# Reading side-chain swaps in a nanobody against a tRNA deaminase

The target is a tRNA-specific adenosine deaminase from Sphingomonadaceae, possibly a single domain of the protein. The modelled site combines a proline-rich N-terminal loop with several strands and their neighbouring loops and helices.

Target sequence: MATPFPLPAPMRRALELARAAQAANEVPIGAVVTRDGVIIGEGENRNRRDCDPTAHAEMVAMRAAAVRLHDFRLTGCDLWVTLEPCPMCAGAISHARIARLYYGAADPKGGAIEQGPRLFMQPQCLHRPEVYAGLAEAEASALLRDFFAARR

Starting binder, a 122-residue nanobody: QVQLQESGGGLVQAGGSLRLSCAASGTTRSFDIAGWYRQAPGKERELVAGILSNGGAYYADSVKGRFTISRDNAKNTVYLQMNSLKPEDTAVYYCAVSYLRGGRGGPSYDYWGQGTQVTVSS

This is the structural model for those sequences.
């Protein structure tokens, strides 16, 4: 019987935020920003609630962190997100100068990191985080699968 | 295939120290994230300490200040230094490591050790 890999607290929190988005009838994606191990920004998907096509979990979390730091740059920060960032969020991550990106599930349809436009491999991408993918991938994938199955 | 070998457990009196080691074999690649977990009889497995690729460490509140996690990438090993041990620290301690994908994709894997017993007598 497989025991799930116990997760760093930031990724566990990102999954909690993803579940909160699900409960609010949003795509279940969560994200947190940390500096020196401390969570300084949190976000969940809010597109429907806020009527904002850019209100992805990563964007919400990075904006909250930027306000808290009084800086538009998040240099030295880590971003933890349950789903592979889309092209918009990948660009924002680069502009924010995120040091390390941790994400869970791959997104074959909309992801921009390990597939699709692979934004961090493009010469136009001036600031590239270290990337660590697949963290809690099974749990993150199950949330998305269950969300979309319930809405068929 | 990656295998984890834990060592360093045993019986120790309260207030004593132990150092756990977890060596990964079957690969030359360094693990990206590692952690130590424990399970006391009748309880769920709980995080004790973890260490990120950048060396950043995190701890359960119950062990902060007493336990230190570290890694030696040359030896492909993660350590847990346990000081000021209490009877409440008695448990089977498990090492776990994760090999994550980079930005180019590829496979990712998690591995668990078999566990090592730590018993703290009063």

Every effect described rests on how a structure predictor rates the interface, so structures and outcomes alike are computed, not measured. Numbering is sequential along each chain and follows no antibody scheme. Each candidate is made from the template, the best design so far.

## S98->A

The binder's S98, in CDR3, rests against target F5. What happens when alanine removes its hydroxyl?

Result: The swap is predicted to be tolerated, with no clear gain, and the template stays. A98 still meets target F5, suggesting that this contact does not need the hydroxyl.

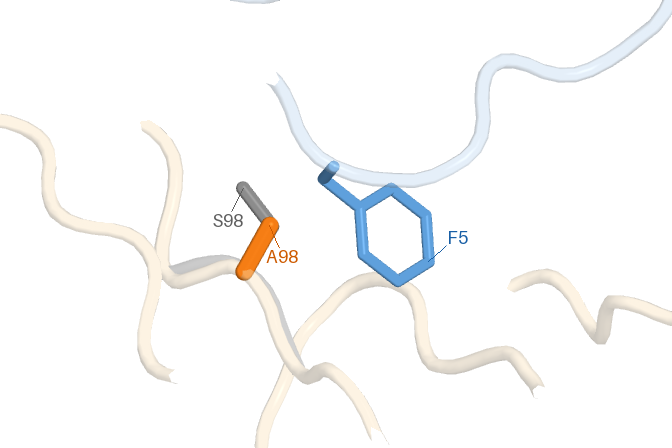
S98->A beside target F5, with the old side chain gray, the new one orange and target residues blue. In every panel, a dashed line is a polar contact in that particular model; the description keeps to bonds found in a majority of the models.

## L100->F

In CDR3, L100 lies against target Y132, A133 and L135. How does phenylalanine fare in its place?

Result: This candidate scores far below the template and is dropped. Its placement on the target is too uncertain for new contacts to be read. A rigid ring may fit poorly where the smaller, branched leucine sits.

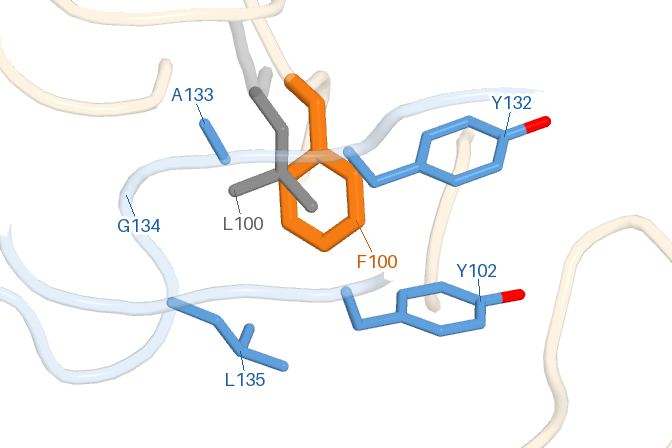
L100->F with target Y102, Y132, A133, G134 and L135.

## D32->Y

The binder's D32, in CDR1, contacts target Y132. What follows from trading its charge for an aromatic ring?

Result: The swap is predicted to boost binding, and this candidate becomes the template. Y32 keeps the contact with target Y132 and also reaches P8, Y102 and L135, a largely nonpolar patch that probably suits a ring better than a carboxylate.

Nearby changes may contribute. Binder Y37 gains a hydrogen bond to the backbone of target P4, binder N54 gains one to target D78, and binder L47 meets target F5. The losses include the hydrogen bond from binder S53 to target Y132.

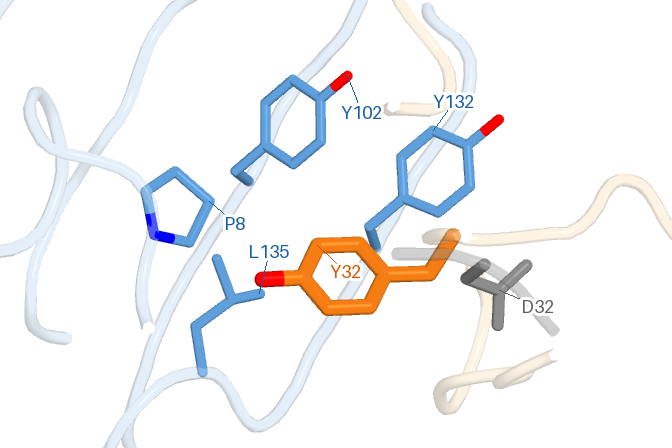
D32->Y with target P8, Y102, Y132 and L135.

## A96->L and G103->R

In the template's CDR3, A96 sits against target P4 and F5, while G103 only grazes target I113, E114, M121 and V131. What does enlarging both do?

Result: Together the swaps are expected to enhance affinity, and both join Y32 in the template. L96 contacts target F5. R103 lies along target F120, M121, R128 and V131 and hydrogen-bonds to the backbone of P129. Binder Y37 moves from target P4 to A2 and T3, and binder Y32 loses target P8. Fuller packing could explain the gain, but this candidate cannot assign it to either swap.

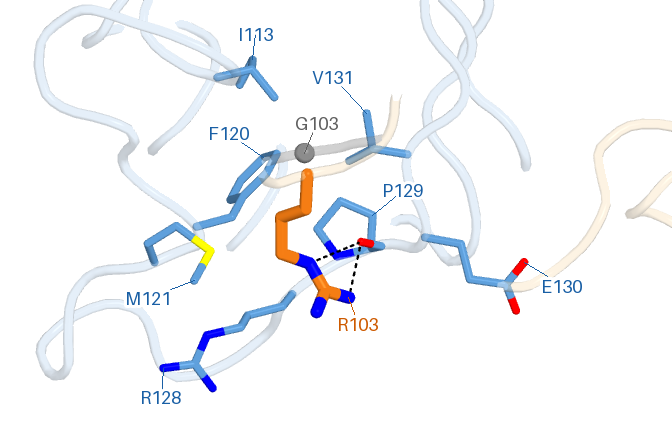
G103->R with target residues including F120, M121, R128, P129 and V131.

## Y58->M

In CDR2, Y58 leans on target P6. How does a flexible methionine compare?

Result: Predicted binding is about the same, so the template keeps Y58. M58 touches target F5 as well as P6, while binder Y37 loses its packing against target T3. An aromatic ring appears unnecessary for covering this proline.

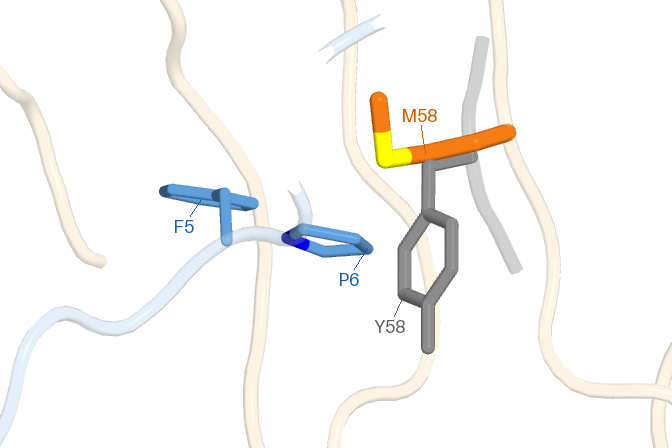
Y58->M with target F5 and P6.

## L100->W

The binder's L100 still nestles against target Y132, A133 and L135. What is the effect of tryptophan here?

Result: The candidate is predicted to bind far more weakly, and L100 stays. W100 contacts target E114, V131 and Y132, giving up A133 and L135. The nanobody shifts, with its Y37 moving from target A2 and T3 back to P4. Taken with phenylalanine, this suggests that a bulky aromatic cannot occupy leucine's place.

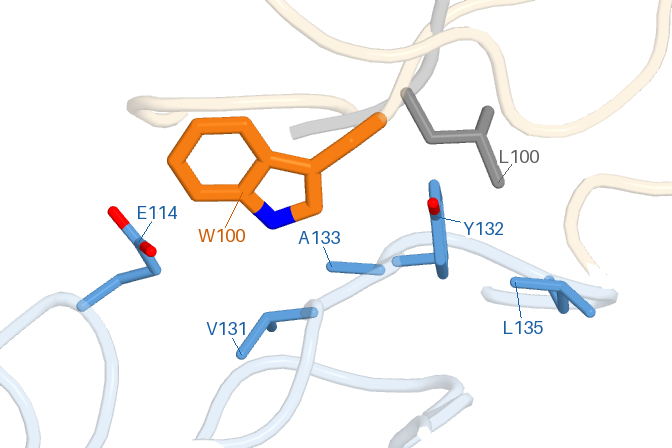
L100->W with target E114, V131, Y132, A133 and L135.

## R101->Y

R101, in CDR3, forms salt bridges with target E114 and E137. It also rests on target A133, and their backbones share a hydrogen bond. What happens with tyrosine instead?

Result: The swap is predicted to be severely damaging and is not kept. Y101 merely brushes target A133, and binder R103 loses target F120 and M121. The likely cause is that a neutral ring cannot replace arginine's charge pairing with the glutamates.

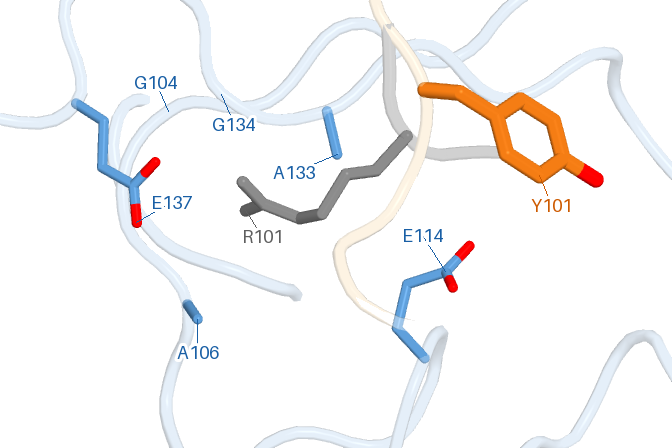
R101->Y with target residues including E114, A133 and E137.

## S30->I

The binder's S30, in CDR1, makes only glancing contact with target E130 and Y132. What does a larger, nonpolar isoleucine change?

Result: The candidate scores about level with the template, which stands. I30 only skims target Y132, so this position probably lies too far out for the added bulk to be buried.

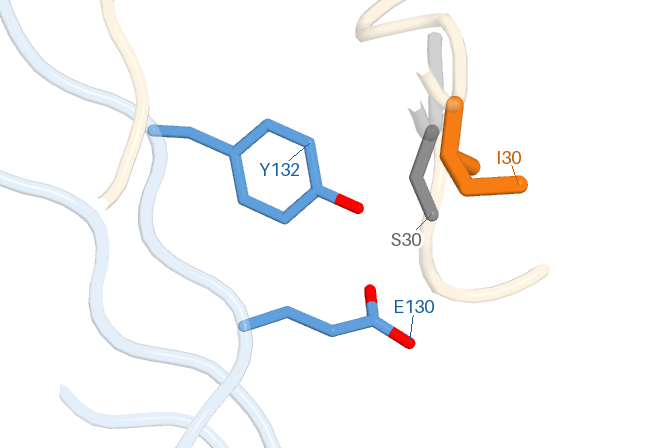
S30->I with target E130 and Y132.

## R103->A

The binder's R103 spans target F120, M121, R128 and V131 and hydrogen-bonds to the backbone of P129. What follows from trimming it to alanine?

Result: The swap is predicted to be tolerated, with little change, and the template retains R103. A103 keeps only the contact with target V131, so arginine's extensive contacts seem to add little. The earlier paired gain may owe more to L96, or to simply replacing glycine at 103.

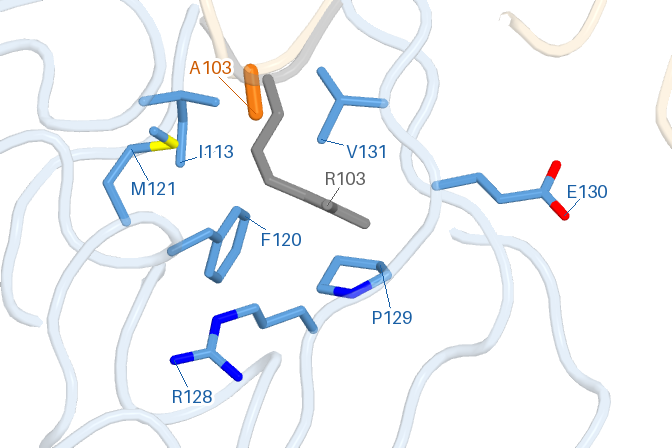
R103->A with target residues including F120, M121, R128, P129 and V131.

## R101->H and G105->K

In CDR3, R101 pairs with target E114 and E137 and holds A133, while G105 lightly touches target E114. How does the candidate fare with histidine at 101 and lysine at 105?

Result: The pair is expected to reduce affinity sharply, and neither swap is carried forward. H101 only grazes target E114 and A133, and K105 finds no lasting partner. Binder R103 also loses its packing with target F120, M121 and R128. The swaps are not separated here, but the lost salt bridges are a plausible cause, and a nearby lysine does not restore them.

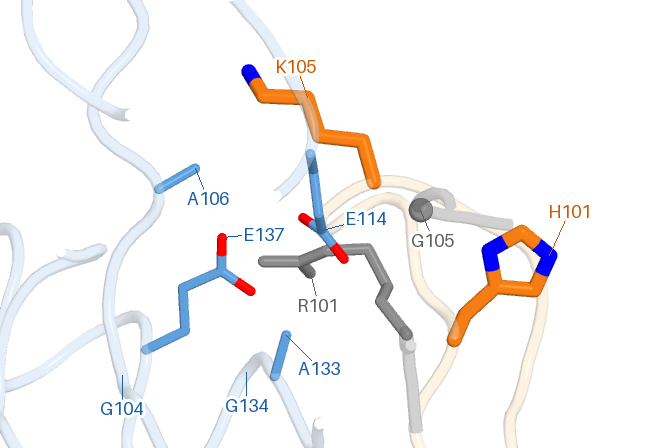
R101->H and G105->K with target residues including E114, A133 and E137.

## R103->D

The binder's R103 lies by target F120, M121, P129, V131 and the positively charged R128. What does reversing its charge do?

Result: Expected affinity hardly moves, and the template is unchanged. D103 forms a salt bridge with target R128, contacts I113 and V131, and makes a backbone hydrogen bond with target R118. Binder R104 now sits close to target R128, where repulsion may offset the new pairing. More simply, since arginine, alanine and aspartate fare alike, charge at 103 seems to matter little.

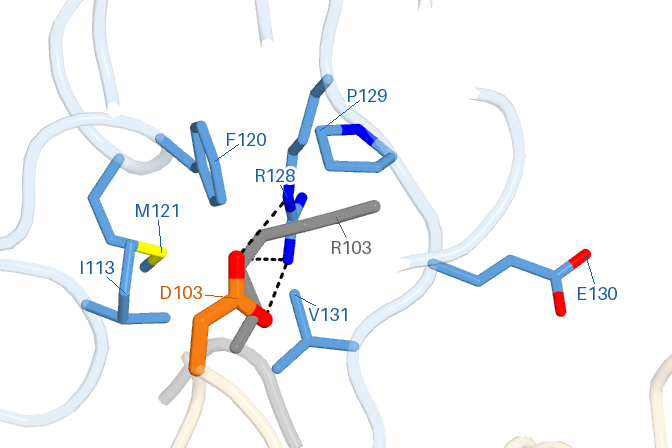
R103->D with target residues including I113, R128 and V131.

## Y58->W

The binder's Y58 covers target P6. How does the broader ring system of tryptophan compare?

Result: This swap is predicted to be neutral, so Y58 remains. W58 covers the same proline, while binder L47 loses contact with it. Tyrosine, methionine and tryptophan apparently all supply enough nonpolar surface here.

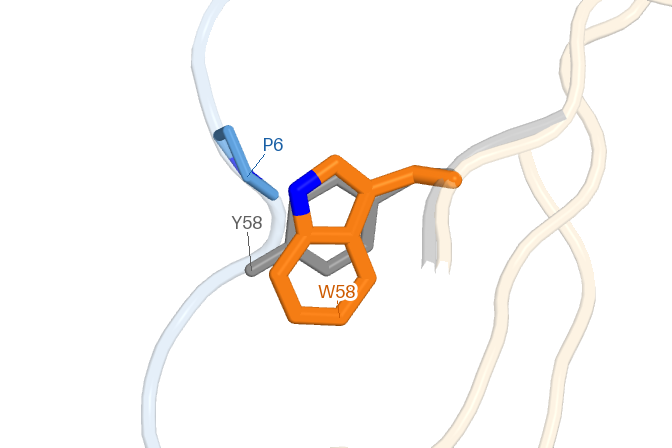
Y58->W with target P6.

## G102->S

G102, in CDR3, sits just within reach of target E114 and V131. What comes of giving it a small polar side chain?

Result: The candidate scores neither clearly above nor below the template, which keeps G102. S102 makes only faint contact with target V131. The loop seems to accept serine without gaining a useful interaction.

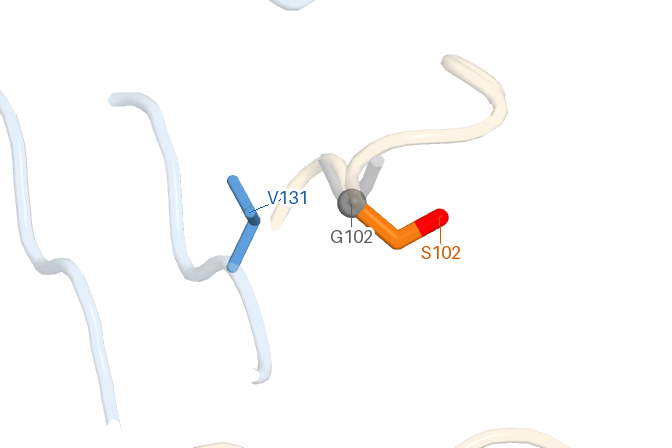
G102->S with target V131.

## L100->W and R101->N

Binder L100 contacts target Y132, A133 and L135, and binder R101 engages target E114, E137 and A133. What happens when they become tryptophan and asparagine together?

Result: The combination is predicted to diminish binding greatly, and the template stays. The nanobody shifts, with W100 lying against target A133 and G134 and hydrogen-bonding to the A133 backbone. N101 has no stable contact with the target. Tryptophan is already damaging alone in these predictions, and losing the salt bridges probably hurts too.

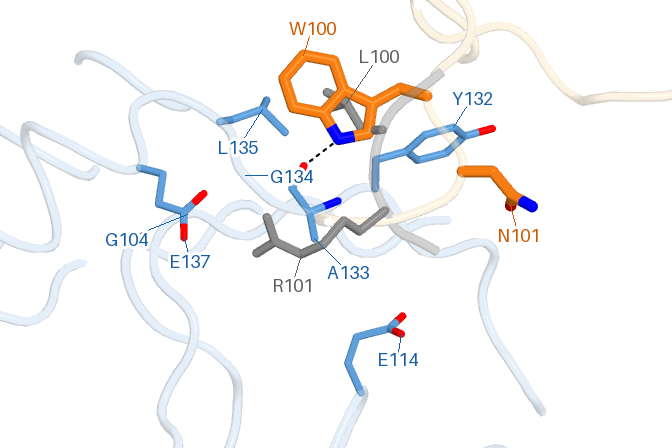
L100->W and R101->N with target residues including E114, Y132, A133, G134, L135 and E137.

## R101->G

The binder's R101 reaches target E114 and E137 with its side chain and bonds to target A133 through its backbone. What is the effect of glycine, which leaves only the backbone?

Result: This candidate scores far below the template and is set aside. G101 holds no persistent contact, even through its backbone, and binder R103 loses its packing with target F120, M121 and R128. Every replacement of R101 fits the inference that its salt bridges anchor this stretch of CDR3.

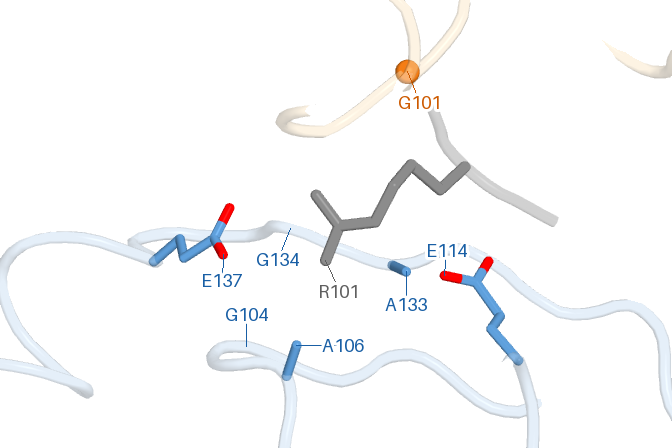
R101->G with target residues including E114, A133 and E137.

## The design carried forward

The best design carries D32->Y, A96->L and G103->R. It is predicted to bind far more tightly than the starting nanobody, and its interface is modelled with confidence.

Final sequence: QVQLQESGGGLVQAGGSLRLSCAASGTTRSFYIAGWYRQAPGKERELVAGILSNGGAYYADSVKGRFTISRDNAKNTVYLQMNSLKPEDTAVYYCLVSYLRGRRGGPSYDYWGQGTQVTVSS

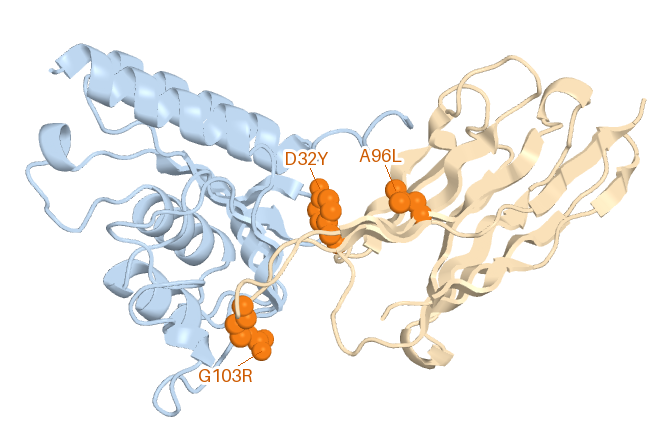
The whole final complex, with the target pale blue, the binder pale orange and the side chains that differ from the start as orange spheres.

## What this target wants from a binder

The predictions favor a CDR3 anchored by leucine at 100, against target Y132, A133 and L135, and by arginine at 101, paired with target E114 and E137 and backbone-bonded to A133. They also favor tyrosine at binder position 32, covering target Y102, Y132 and L135.

Leucine at 96, on target F5, and arginine at 103 are predicted to be advantageous together, although alanine or aspartate serves about as well at 103. Binder positions 30, 58, 98 and 102 accept the swaps tried without clear benefit, so extra contacts alone are a poor guide. What the predictions most disfavor is a bulky aromatic at 100 or the loss of arginine at 101, even with a lysine added nearby.